The target, a SnoaL-like domain-containing protein from Streptomyces: MELATVLDRLAVDTLVTEYARAVAGGDPEACRPLCVPGAVLDDPVLDVRQENRGRTVPRPEGRDEGPRPYQHLIVNRRVAFERREGEVGDLAVVDADFVTPMRSNGPGRIADTVRGGRYRMRGVRTAEGWRLSEVVAQEVWQGGASVAGPN

The starting binder, a nanobody (VHH): QVKLEESGGGSVQTGGSLRLTCAASGRTSDLQLVGWFRQAPGKEREFVSGIVWSIGIPGYADSVKGRFTISRDNAKNTVDLQMNSLKPEDTAIYYCAALGLGKSDLRASSISYWGQGTQVTVSS

Predicted structure:
């Protein structure tokens, strides 16, 4: 296995890991350096409508609504290259599963719901290295107690 | 961000050995590779050896394969280059180099972080 091939695959795979850590860490700025400007982020786990559409907006003081990711586990990753010439504009595709324990009541609490689904991600080689250009969640599901359910 | 500090350079005779050490500090958890480049007088910096930071896979330029060995000490965040069977053409300034997040290209222009360099001189 050539070193260059290993580095390309690892670089793309590391972006996926850092994306998962940014989502779980609650730091709105952590995703920005992982992505190209204008990256498509259609990911309900991230909950980034305002933050990814041009501005970071502080959460209103005194409100903490809904469950947040406790951990974000992106697994069963398949990295493929649509173009790998060693040049700017090379393209990668990542298919993966995700499982995300969610918490409702602050740090350190046991997760009481789980969200999961599949990702299609895309990466592009830029002058600064590989970056995410697309993260799209598909087949999203949730397990655990329902707020709107019977009972 | 990341700081790289080299040590271990010096002068030896043909056939001799030297060990270079690079200490990495700062935000090192997302590095892709740490390794060594060298620059001989009048030449461009060239890749010598590198180790994939997360999984420890080494790589070598053809000119040093079999003579140089790269290793990582995870506890100390250091990378060592053991240089055996040195030749006069190995004379150069040796730079520790690192690739950051998303980087995978071993051209000198793509390196994210450089050390200050250490001189290696091999006399005939």
């Amino acid at each position: 296995m050539e070193l260059a091939t290993v580095l390309d695959r690892l670089a793309v795979d590391t972006l996926v890991t850092e994306y998962a850590r940014a989502v779980a860490g609650g730091d709105p700025e952590a995703c920005r350096p992982l992505c190209v400007p204008g990256a498509v982020l259609d990911d309900p786990v991230l909950d980034v409508r305002q933050e990814n559409r041009g501005r970071t907006v502080p959460r209103p003081e005194g409100r903490d609504e809904g469950p947040r990711p406790y951990q974000h586990l992106i697994v069963n990753r398949r990295v493929a290259f649509e173009r790998r010439e060693g040049e700017v504009g090379d393209l990668a595709v990542v298919d993966a599963d995700f499982v995300t324990p969610m918490r409702s009541n602050g740090p350190g609490r046991i997760a009481d719901t789980v969200r999961g689904g599949r990702y299609r991600m895309r990466g592009v080689r830029t002058a600064e290295g590989w970056r995410l250009s697309e993260v799209v969640a598909q087949e999203v599901w949730q397990g655990g107690a329902s707020v709107a359910g019977p009972n | 961000q990341v700081k790289l500090e080299e040590s271990g350079g010096g002068s030896v005779q043909t056939g001799g050995s030297l060990r270079l050490t690079c200490a990495a500090s700062g935000r090192t958890s997302d590095l892709q590779l740490v390794g060594w480049f060298r620059q001989a007088p009048g030449k461009e910096r060239e890749f010598v050896s590198g180790i994939v930071w997360s999984i420890g896979i080494p790589g070598y330029a053809d000119s040093v394969k079999g003579r140089f060995t790269i290793s990582r000490d995870n506890a100390k965040n250091t990378v060592d280059l053991q240089m055996n069977s040195l030749k006069p053409e190995d004379t150069a300034i040796y730079y520790c180099a690192a690739l950051g997040l998303g980087k995978s290209d071993l051209r000198a222009s793509s390196i994210s972080y450089w050390g200050q360099g250490t001189q290696v001189t091999v006399s005939s």

The site is a largely hydrophobic helical face, bearing target L3, L7, A11 and T14, beside strand residues R125 and W130 and a loop carrying E128. The binder's CDR1 loop and framework F47 lie against the helix, while CDR3 spans helix, strand and loop. Numbering runs sequentially along each chain and follows no antibody convention. All structures and binding effects here are computed, not measured, and may be mistaken. Each variant is made from the best design so far, the incumbent, and compared with it.

## V52I+S104G

For the V52I+S104G variant, the predicted affinity declines. In the incumbent, binder S104 rests against target L7 and D8 and hydrogen-bonds to D8, R125 and W130, while V52 in CDR2 only grazes the helix. The variant has no reliable modelled pose. Losing the serine hydroxyl is a plausible cost, but its effect cannot be separated from that of the larger isoleucine.

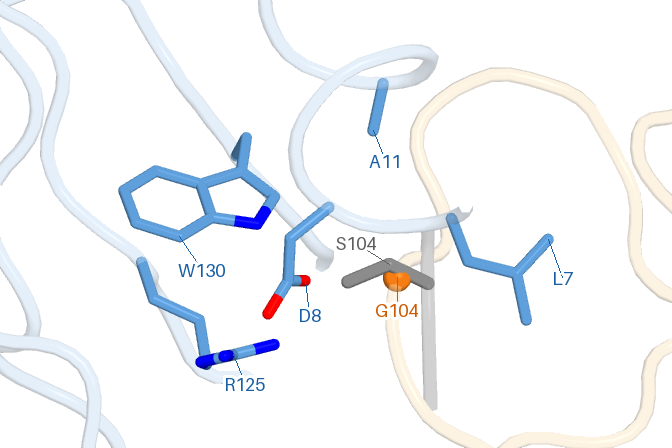
S104G beside target L7, D8, R125 and W130, with the old side chain gray, the new residue orange and the target's residues blue. Throughout, dashed lines are the polar contacts of just the one model drawn; the description keeps to bonds found in a majority of the models.

## L106D

Scoring of L106D against the target places it far below the incumbent in predicted binding. Binder L106, in CDR3, lies against target L3 and L7. Aspartate would bring a charge against these leucines with nothing to repay its lost hydration, which may be why no dependable binding mode emerges.

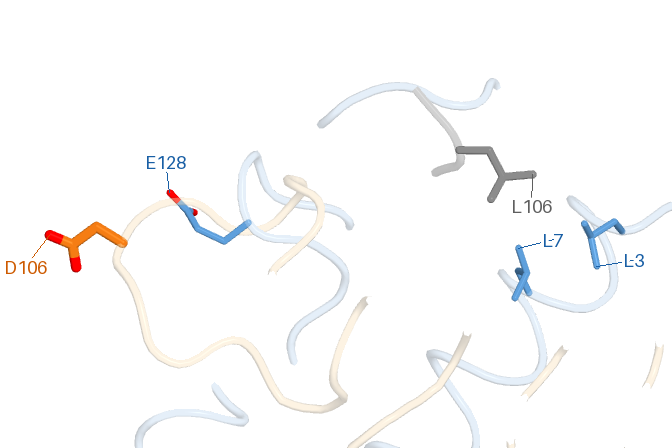
L106D, laid onto the earlier design's pose, with target L3, L7 and E128.

## L99W

On the matter of L99W, predicted binding suffers badly. Binder L99, in CDR3, just brushes target L7, and the tryptophan variant cannot be placed with confidence. A light contact need not imply spare room, and the indole ring probably does not fit.

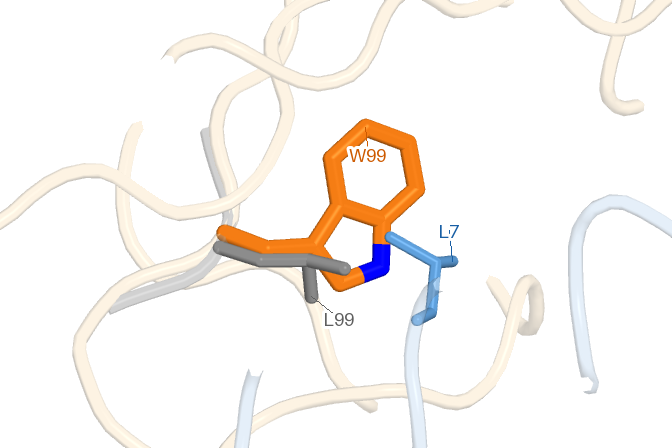
L99W beside target L7.

## Q32N+S110A

Q32N+S110A is predicted to be favorable for binding, and the variant becomes the incumbent. Binder Q32, in CDR1, contacts target A11 and hydrogen-bonds to its backbone. The shorter N32 makes the same kinds of contact with L7, one helical turn away. Binder position 110 has no persistent target contact before or after. The repositioned amide is the visible change, but neither mutation is tested alone.

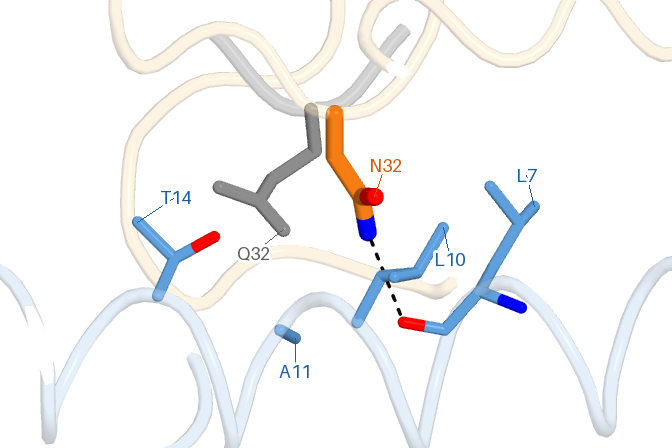
Q32N with target L7, L10, A11 and T14.

## N32W

For the N32W variant, the computed affinity declines sharply. The mutation removes the binder amide that bonds to the backbone of target L7, and the pose becomes uncertain. A position so near the helix backbone probably cannot house a large, rigid ring.

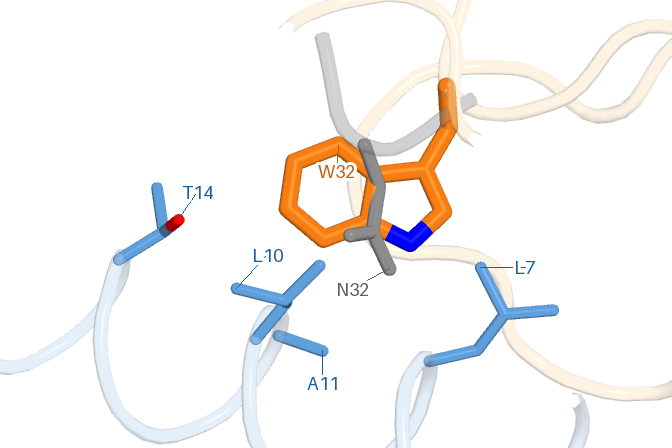
N32W with target L7, L10, A11 and T14.

## L99A

The prediction places L99A far below the incumbent. The binder gives up only a glancing contact with target L7, too little to explain the size of the loss. Since tryptophan also fares poorly, leucine may be the size needed to support the shape of CDR3.

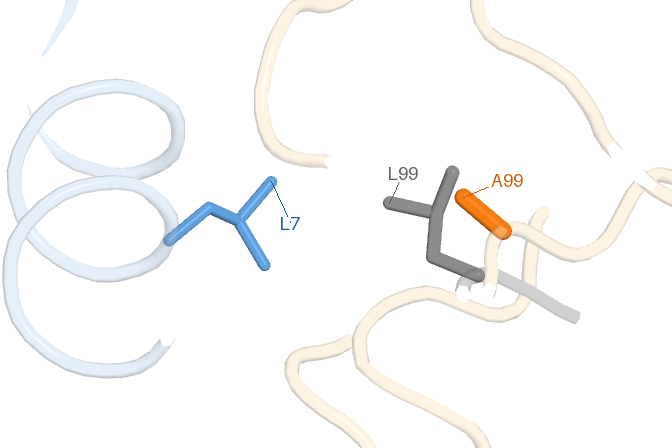
L99A beside target L7.

## N32T

With N32T, predicted binding is essentially unaffected, and the incumbent keeps N32. Binder T32 skims target L7 and L10 without asparagine's hydrogen bond to the L7 backbone. That bond therefore seems dispensable, and compact size may matter more here.

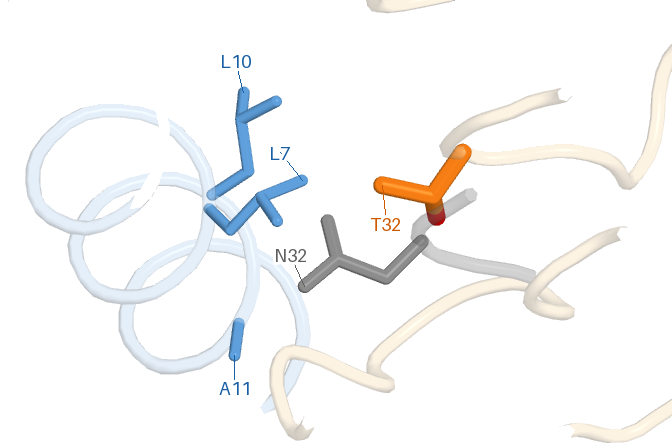
N32T with target L7, L10 and A11.

## V52M

V52M is strongly unfavorable for modelled binding. In this incumbent, binder V52 sits against target V6, whereas the methionine variant finds no well-defined pose. Both residues are hydrophobic, so methionine's length and flexibility are the likelier problem. The earlier loss with isoleucine fits a size limit, though it came with a second mutation.

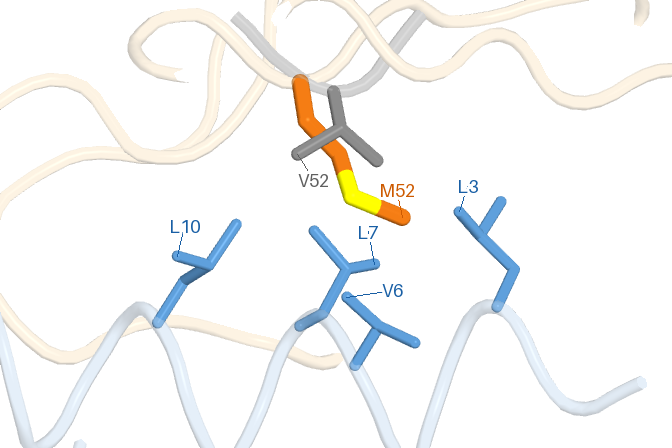
V52M with target L3, V6, L7 and L10.

## L33D

For the L33D variant, the expected affinity falls steeply. Binder L33, in CDR1, nestles against target L3 and L7, and with aspartate the complex cannot be modelled reliably. As at position 106, the likely penalty comes from presenting a carboxylate to a nonpolar patch.

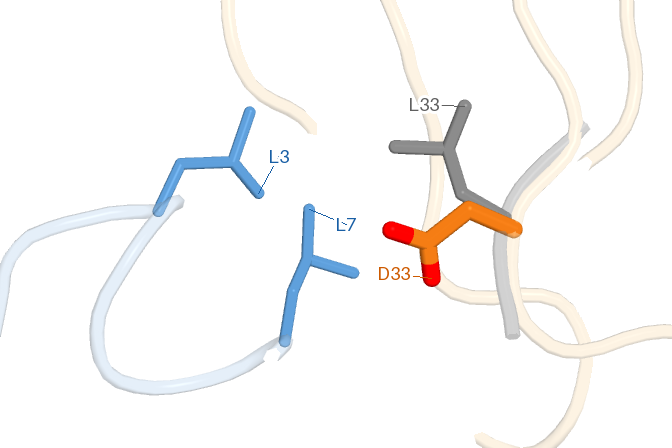
L33D, superimposed on the earlier design's pose, with target L3 and L7.

## G59Q

Scoring of G59Q places it above the incumbent in predicted binding, and the mutation is carried forward. Binder G59, in CDR2, scarcely reaches target L3, while glutamine settles against it. Although its tip is polar, glutamine has methylene groups that can cover a leucine, which may account for the gain. The improvement comes despite lost packing of binder N32, V52 and L101 against target L7, V6 and T14, respectively.

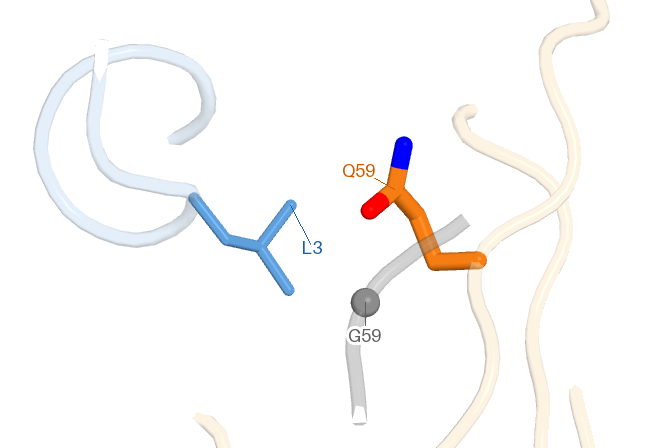
G59Q beside target L3.

## G102F

On the matter of G102F, computed binding suffers heavily. Binder G102, in CDR3, forms a main-chain hydrogen bond with the backbone of target W130. Phenylalanine keeps it and adds packing against target T14, L15, E18, L34 and W130, while binder L33 and L101 gain contact with L3 and T14, respectively.

However, binder R27 loses a salt bridge to target E18, and L101 loses both its packing against L15 and its backbone hydrogen bond to R131. The ring appears to make room for itself by displacing more valuable interactions.

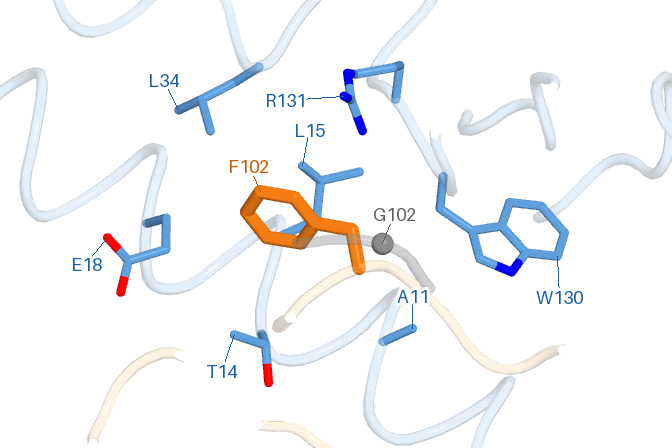
G102F with target T14, L15, E18, L34, W130 and R131.

## S29H

S29H is about neutral for predicted binding and is not retained. Binder S29, in CDR1, makes only faint contact with target E18, whereas histidine hydrogen-bonds to it. The new bond may merely replace those that both groups would otherwise make with water.

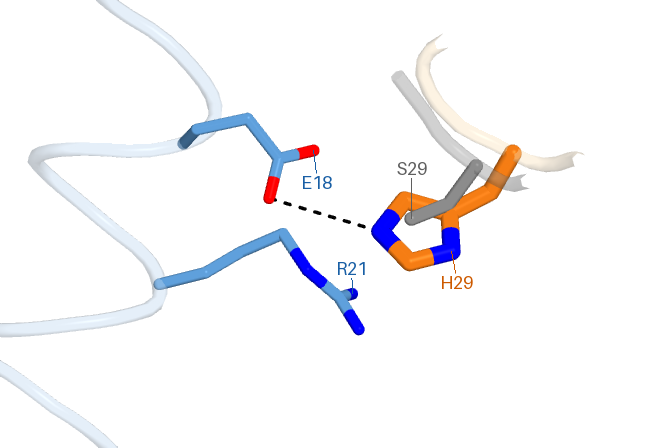
S29H with target E18 and R21.

## L101T+G102D

For the L101T+G102D variant, the predicted affinity drops greatly. In the incumbent, binder L101 fits against target L15 and L34 and makes a backbone hydrogen bond to R131, next to the bond between G102 and target W130. The variant yields no trustworthy pose. Threonine offers less hydrophobic surface, and aspartate adds bulk and charge where there was no side chain, so either or both could be responsible.

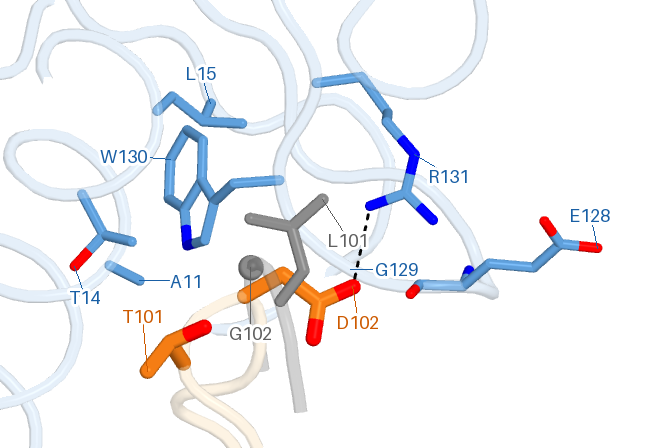
L101T+G102D with target T14, L15, E128, W130 and R131.

## D30P

The prediction places D30P above the incumbent, which it replaces. Binder D30, in CDR1, lies against target E18, bringing negative charges together. Proline keeps the contact without the charge. Relief of that repulsion is the likely benefit, perhaps aided by a stiffer loop, although binder R27 now approaches the similarly charged target R21.

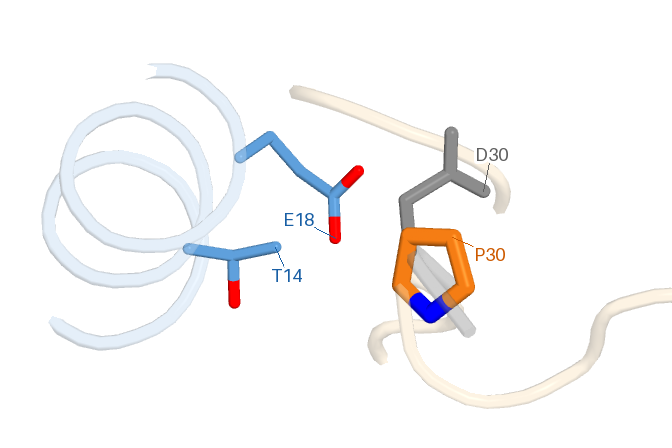
D30P with target T14 and E18.

## K103I

K103I is predicted to be strongly unfavorable for binding. Binder K103, in CDR3, lies along target E128, while isoleucine only grazes E128 and G129. Binder R27 also loses its salt bridge to target E18, along with its proximity to R21. A long, positive side chain probably suits this acidic loop better than a branched hydrocarbon, even though the lysine forms no modelled salt bridge.

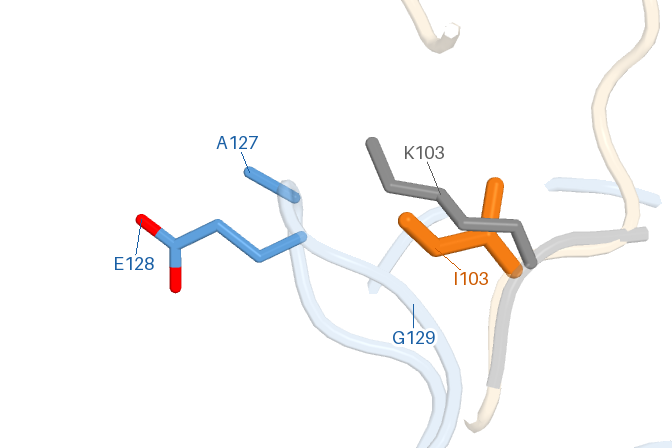
K103I with target A127, E128 and G129.

## The resulting design

The best design carries D30P+Q32N+G59Q+S110A: QVKLEESGGGSVQTGGSLRLTCAASGRTSPLNLVGWFRQAPGKEREFVSGIVWSIGIPQYADSVKGRFTISRDNAKNTVDLQMNSLKPEDTAIYYCAALGLGKSDLRASAISYWGQGTQVTVSS

It is predicted to bind far better than the starting nanobody, and its interface is modelled with confidence.

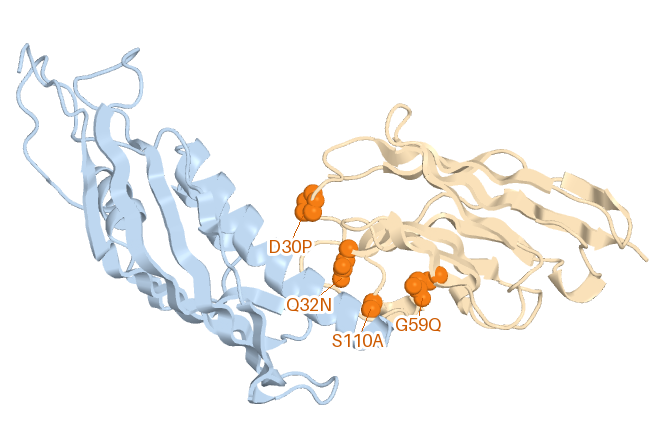
The whole final complex, with the target pale blue, the binder pale orange and the side chains that differ from the start as orange spheres.

Against the target's helical patch of L3, V6, L7 and L10, the predictions favor aliphatic side chains of moderate size. In the final model, binder V52 and L106 cover L7, I55 covers L10, and the uncharged Q59 reaches L3. Leucine is also preferred to the replacements tried at binder positions 33 and 99, although neither is a main contact in that model. Position 32 suits a compact polar residue, asparagine or threonine.

Along the target's strand residues, the predictions favor CDR3 as it starts: L101 against target L15 and L34, a glycine at 102, and their backbone hydrogen bonds to R131 and W130. The small hydroxyl side chain of binder S104 bonds to target D8 and R125, though S104 and L101 are tested only in paired mutations. Near the target's acidic residues, positive or neutral partners are favored, with binder K103 beside E128, and R27 and P30 beside E18.

The predictions disfavor carboxylates facing the leucine patch or E18, large aromatic rings at binder positions 32, 99 and 102, methionine at 52, alanine at 99 and isoleucine at 103. Added contact alone does not assure a predicted gain, particularly when it disturbs the backbone bond to R131 and the salt bridge to E18.